The target is a GYD domain-containing protein: MGTYMALVDVTDETVQNVQDLATVWGDLTGDIEALGGELIDAYAILGEHDFVVIFEADGRDGAFQTSVSIERYGLDTQTMEIIPVDDLGGLVQDI

The starting antibody Fv, with its heavy chain (HC) and light chain (LC) each numbered sequentially, is: VH: QVQLVQSGAEVKKPGASVKVSCKASGYISFFTKIHWVRQAPGQGLEWMGYIIISSGITRYNEKFKGKATMTSDTSASTAYMELSSLRSDDTAVYYCARRVDVLHRGAYWGQGTTVTVSS VL: DIVMTQSPSTLSASVGDRVTITCKASQSIDNKLAWYQQKPGKAPKLLISDASTLQSGVPSRFSGSGSGTEFTLTISSLQPDDFATYFCQQSRPYPWTFGQGTKLEIK

This is the structural model for those sequences.
Amino acid sequence: MGTYMALVDVTDETVQNVQDLATVWGDLTGDIEALGGELIDAYAILGEHDFVVIFEADGRDGAFQTSVSIERYGLDTQTMEIIPVDDLGGLVQDI
Amino acid sequence: QVQLVQSGAEVKKPGASVKVSCKASGYISFFTKIHWVRQAPGQGLEWMGYIIISSGITRYNEKFKGKATMTSDTSASTAYMELSSLRSDDTAVYYCARRVDVLHRGAYWGQGTTVTVSS
Amino acid sequence: DIVMTQSPSTLSASVGDRVTITCKASQSIDNKLAWYQQKPGKAPKLLISDASTLQSGVPSRFSGSGSGTEFTLTISSLQPDDFATYFCQQSRPYPWTFGQGTKLEIK
């Protein structure tokens, strides 16, 4: 199990309003749970991207499956694994 | 500071219904889930389901479908659970709980609401 | 549903003892295992998340280990405040399921 962050862009011009996106977020909660993961949070953001989505998934394969699931709603994703900054100390002690 | 404050203890007769509340203080996101968990006297914990406060989206443990109905009031940051057709074996402490954000990896629990069903 | 089986059901121990509680899942839950402490009349208190992550404010004598199907809670030197009931909980697939508990009693 890992924690992932997706930078999300709306690419489908038919996604016209916030109500359409609210439905997507609701359906996505169920889809991610069906993959054995969990949708943790999402934020609308300023800048290059439209949203950030934080989720848990079963390693690399789970993260790819989740990103594909998001993209099927007319969204593009750029997905990366994240860890708390406090955990970096433990990782560098073994190097 | 995140807290979950539950409504007070209830004593009910068989066949009645009860509605338990859980008010969340602190930050509530669009995806914040409030979980409901029961504990019968001298027994372990059973997960009943969750509600997403902001949208009202629910997921029920199949065991409690038809017994429990979860609702929310987004403006009051409050989740509700109604138990219908109460029986003596519905006597339990009912907790609400939420997961803290991924960076803290914790959980908050309400203090519990005791529901007693007796003739 | 994933069945969580704790052992032992009751454990008698003295202050200063090292104690170990085991939790087994009926199928792999990766590391999605939490340990809770519960005292009478109180809500459960989260001690450990994700099998081994100690929560803020929990004494370092508590530790967790395991992955897949077998998990362990260890208290390295039992203190008077540690006499309570302990539960494991899995959270990966819904429904969440809990172990039946281990009552840790003073000898």

All structures and effects on binding described here are computed predictions, and none has been measured in the laboratory.

The first variant carries LC Y94Q and is predicted to bind worse than the starting design. LC Y94, in CDR-L3, rests against E33 in a target helix. With glutamine the complex cannot be modelled reliably, so loss of the ring's contact is only a plausible cause.

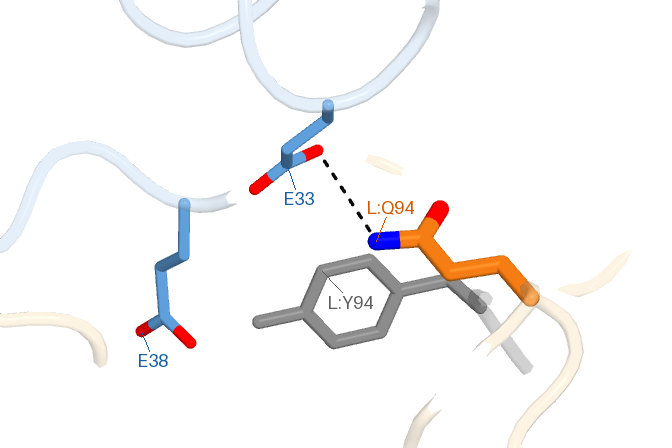
LC Y94Q beside target E33 and E38, with the old side chain in gray, the new one in orange and target residues in blue. In every panel, a dashed line is a polar contact in that particular model; the text follows the consensus of the predictions, so the two can differ.

Combining HC G106L with LC K32D lowers predicted affinity. HC G106 in CDR-H3 has no consistent contact with the target, whereas LC K32 in CDR-L1 lies against target M1 and forms a salt bridge with target E56. Aspartate would put a negative charge near that glutamate, but the variant's placement is uncertain and neither swap can be singled out.

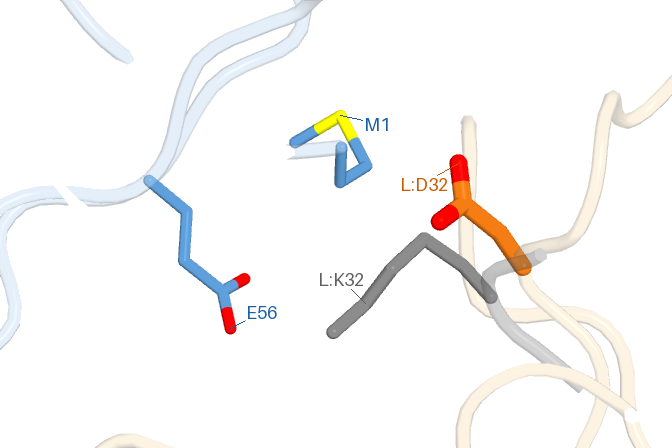
LC K32D with target M1 and E56.

The pair HC R59K and LC R92Y is predicted to impair binding. Both arginines meet acidic partners: HC R59 in CDR-H2 pairs with target E33, and LC R92 in CDR-L3 pairs with target D58 while touching target M1. Lysine keeps the charge with less reach, and tyrosine removes it. Without a dependable structure, the cost of each is unknown.

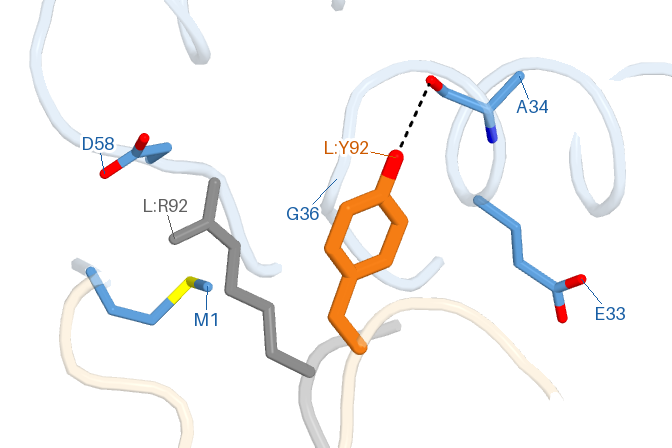
LC R92Y among target M1, E33, A34, G36 and D58.

With HC K33R and LC R92Y together, predicted binding is essentially unchanged. HC K33 in CDR-H1 forms salt bridges with target E33 and E38. Arginine keeps the bridge to E33, lies along E38 and hydrogen-bonds to the backbone of target L39. LC Y92 gives up the bridge to target D58 but stays on target M1 and reaches target G36, bonding to its backbone. Elsewhere, LC Y94 gains a hydrogen bond to target E38, and HC L103 replaces HC V102 against target T3. Gains and losses may cancel, and the variant is set aside.

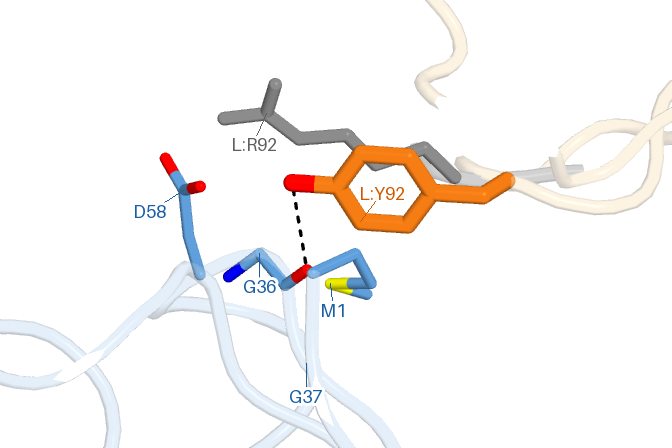
LC R92Y with target M1, G36, G37 and D58.

The variant with HC S29T and LC Y94F is a poorer predicted binder than the start. HC S29 in CDR-H1 hydrogen-bonds to target D41, and LC Y94 contacts target E33. The swaps are conservative, adding a methyl group and removing a hydroxyl respectively, yet no reliable binding arrangement emerges to show which is responsible.

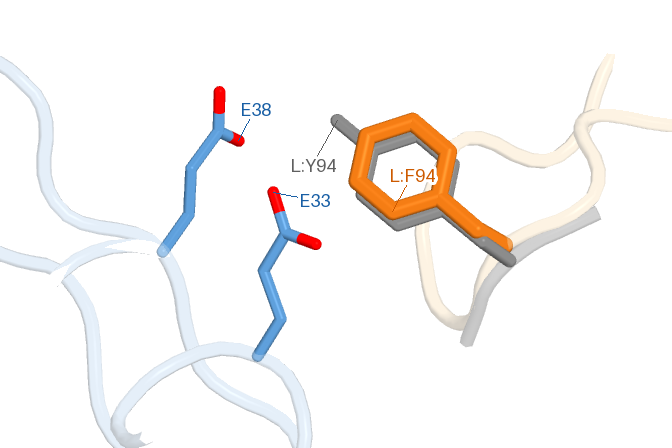
LC Y94F next to target E33 and E38.

HC I57D reduces predicted binding. This CDR-H2 isoleucine sits against target G26, where the absence of a side chain exposes the helix backbone. The aspartate's position is unresolved, but a charged group that prefers water is probably ill suited to covering that surface.

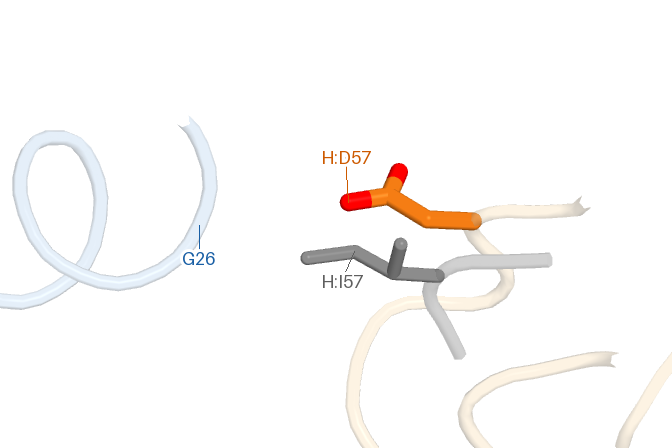
HC I57D with target G26.

Predicted affinity is lower with LC Y94R. An arginine near target E33 might be expected to form a salt bridge in place of the tyrosine's ring contact, but the variant yields no trustworthy complex. Complementary charge alone appears insufficient here.

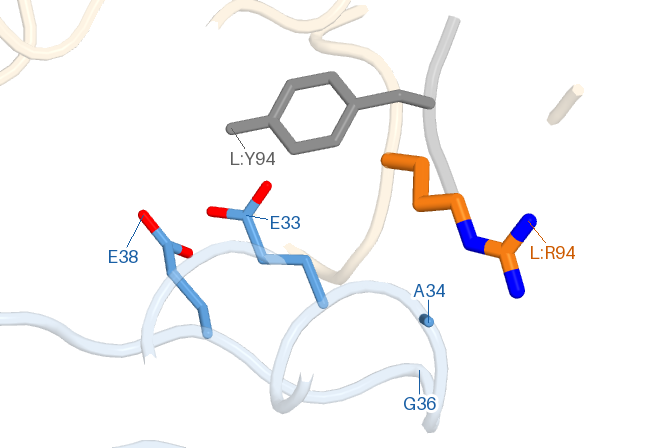
LC Y94R among target E33, A34, G36 and E38.

The HC K33N variant is predicted to bind worse, leaving the start as the best design so far. Asparagine is short and neutral and cannot reproduce the lysine's salt bridges to target E33 and E38. That is the likely cost, although the new contacts cannot be assigned.

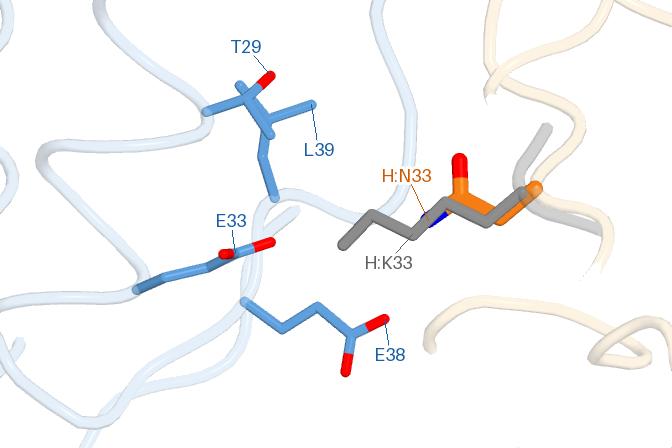
HC K33N laid onto the earlier design's pose, with target T29, E33, E38 and L39.

Together, HC L103F and LC N31I are predicted to improve binding. HC L103 in CDR-H3 touches only target P84, whereas phenylalanine spreads across target T3, I82, I83 and P84. LC N31 in CDR-L1 merely grazes target M1, and isoleucine there makes no lasting contact. HC H104 now meets target I40, HC V102 leaves target T3 and I40, and LC Y94 hydrogen-bonds to target E38. The ring's broader packing is the likelier explanation, though the swaps are not separated here. Both are carried forward in the best design so far.

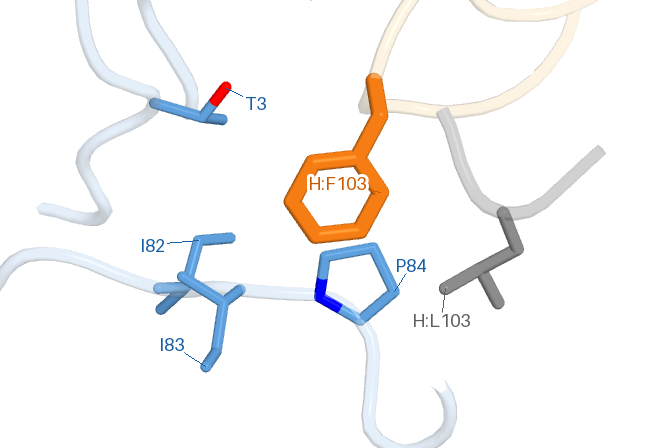
HC L103F with target T3, I82, I83 and P84, the old binder laid onto the new pose.

On this background, HC F103Y gives a poorer predicted binder. Tyrosine touches the same target residues as phenylalanine and adds a hydrogen bond to the backbone of target I83, so the contacts do not explain the result. Possibly the bond fails to repay the cost of removing water from the hydroxyl.

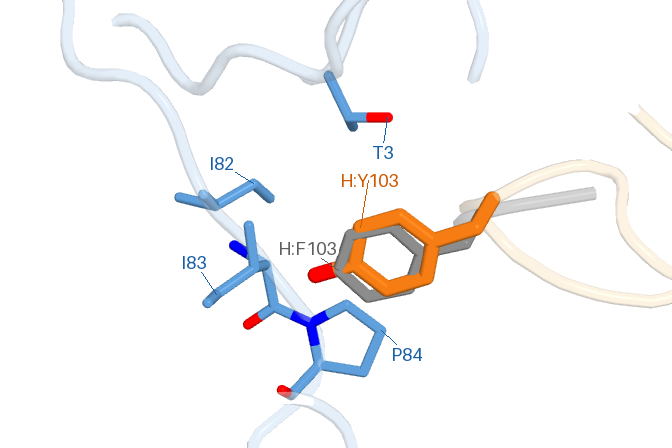
HC F103Y beside target T3, I82, I83 and P84.

With HC K33M, predicted affinity is far lower. In the best design so far, the lysine forms a salt bridge with target E38. Methionine has a similar length but no charge, and the variant cannot be placed on the target with confidence. As with asparagine, the result suggests that this acidic patch calls for a positive partner.

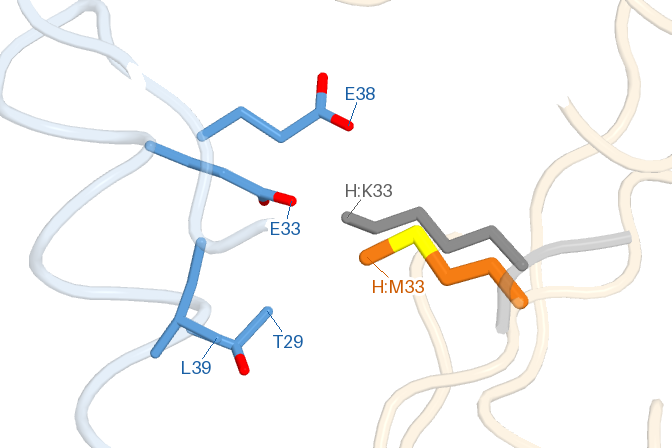
HC K33M with target T29, E33, E38 and L39.

HC F103M is predicted to impair binding. Methionine keeps the contact with target P84 but loses target T3, I82 and I83, and the hydrogen bond from LC Y94 to target E38 also disappears. A narrow, flexible side chain seems unable to cover the surface that the flat ring spans.

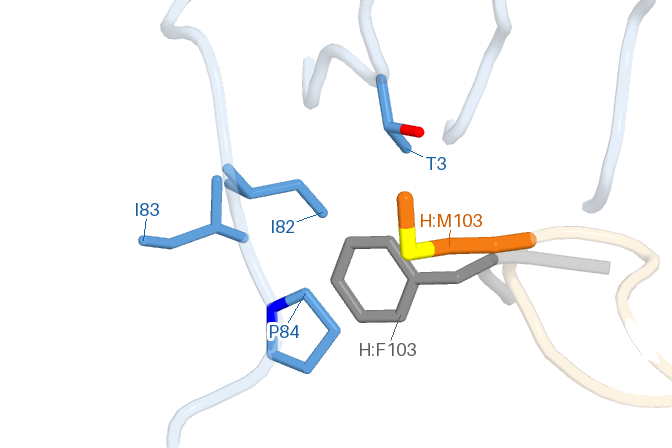
HC F103M with target T3, I82, I83 and P84.

Predicted binding is reduced by HC F103I. Isoleucine contacts target I54 instead of the phenylalanine's partners, and the surrounding CDR-H3 contacts shift. HC R99 gains a salt bridge with target E56, HC D101 replaces HC H104 against target I40, and HC V102 moves from target I54 to T3. These additions apparently do not compensate for the ring, and HC F103 is retained.

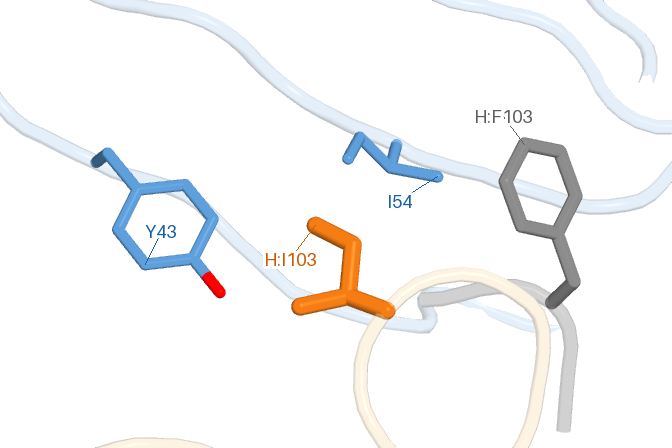
HC F103I with target Y43 and I54, the old binder laid onto the new pose.

The variant combining HC I57D and LC I31D is predicted to bind worse. Aspartate at HC 57 only brushes target G26, where isoleucine sits closely, and neither residue at LC 31 engages the target consistently. Weaker packing on the helix would agree with the earlier result for HC I57D alone, although the added light-chain charge may also contribute.

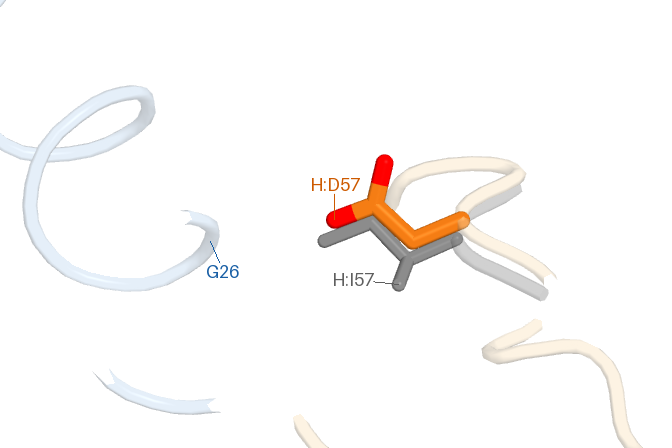
HC I57D next to target G26.

Made on its own, HC K33R raises predicted affinity. The lysine pairs only with target E38 in this background. Arginine forms a salt bridge with target E33, lies against E38 and hydrogen-bonds to the backbone of target L39. HC V102 also regains target I40, and HC H104 hydrogen-bonds to target E38. Arginine keeps the charge that asparagine and methionine lack, and its longer, forked side chain probably helps it reach helix and strand at once. The swap joins the best design so far. Its neutral result alongside LC R92Y hints that the tyrosine carries a cost, though the backgrounds differ.

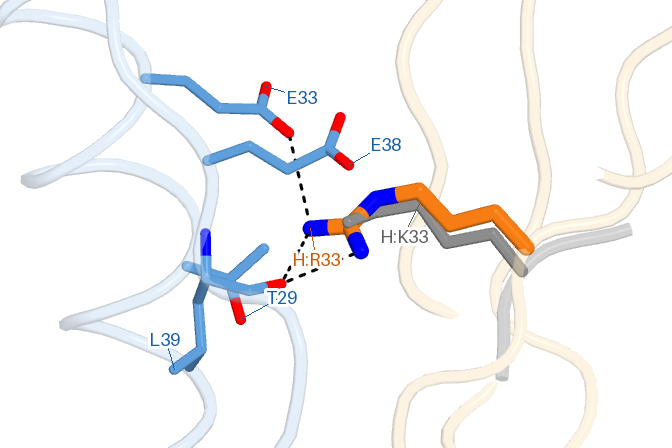
HC K33R with target T29, E33, E38 and L39.

HC S29G yields a better predicted binder. The serine's hydrogen bond to target D41 is lost, and glycine scarcely reaches that residue. Its neighbours take over: HC Y27 rests against D41 and hydrogen-bonds to it, and the backbone of HC F30 bonds to it as well. Glycine's small size and conformational freedom may let CDR-H1 settle more closely against this target strand. The swap is carried forward.

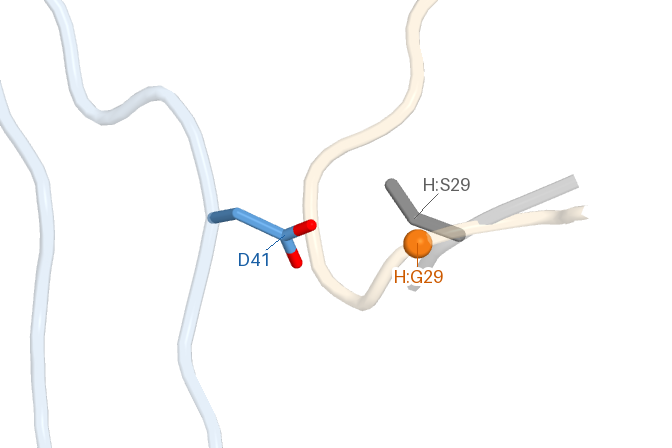
HC S29G with target D41.

LC Y94K leaves predicted binding about the same. The tyrosine lies against target E33 and E38 and hydrogen-bonds to the latter, while lysine forms salt bridges with both, apparently an even exchange. The contacts do not explain why lysine is tolerated when arginine, in the starting background, is not. The best design so far keeps its tyrosine.

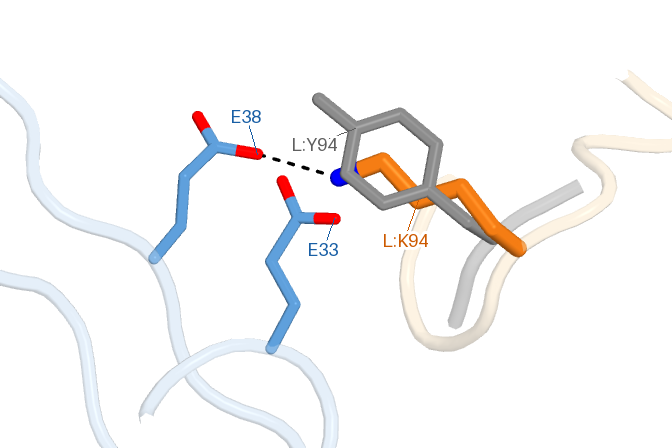
LC Y94K beside target E33 and E38.

The best design overall carries HC S29G, HC K33R, HC L103F and LC N31I. It is predicted to bind far better than the start, with moderate confidence in the modelled interface. Its sequence is: VH: QVQLVQSGAEVKKPGASVKVSCKASGYIGFFTRIHWVRQAPGQGLEWMGYIIISSGITRYNEKFKGKATMTSDTSASTAYMELSSLRSDDTAVYYCARRVDVFHRGAYWGQGTTVTVSS VL: DIVMTQSPSTLSASVGDRVTITCKASQSIDIKLAWYQQKPGKAPKLLISDASTLQSGVPSRFSGSGSGTEFTLTISSLQPDDFATYFCQQSRPYPWTFGQGTKLEIK

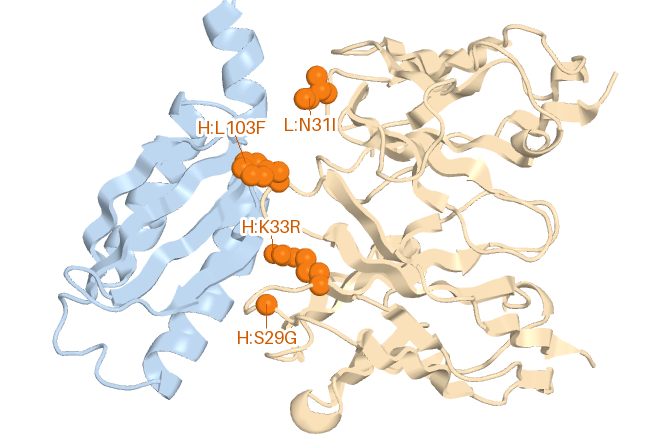
The whole final complex, with the target in pale blue, the binder in pale orange and side chains that differ from the start as orange spheres.

Against this target, the predictions favor well-placed positive charges facing acidic residues, together with close nonpolar packing. Target E33 and E38 are best served by a basic residue at HC 33, preferably arginine, supported by HC Y50, HC R59 and either tyrosine or lysine at LC 94. LC K32 and HC R105 supply further salt bridges to target E56 and D87, while LC D30, K32 and R92 gather around target M1, although their individual contributions are not isolated.

For packing, the predictions favor phenylalanine at HC 103 over target T3 and I82 to P84, and isoleucine at HC 57 against target G26. HC F30 and F31 cover target W25 and A42, and glycine at HC 29 appears to let neighbouring residues engage target D41. The changes to avoid are neutral residues at HC 33, aspartate at HC 57, glutamine or arginine at LC 94, and tyrosine, methionine or isoleucine at HC 103. An extra hydrogen bond or salt bridge does not by itself ensure higher predicted affinity, so each swap is best judged together with the contacts it displaces or makes possible.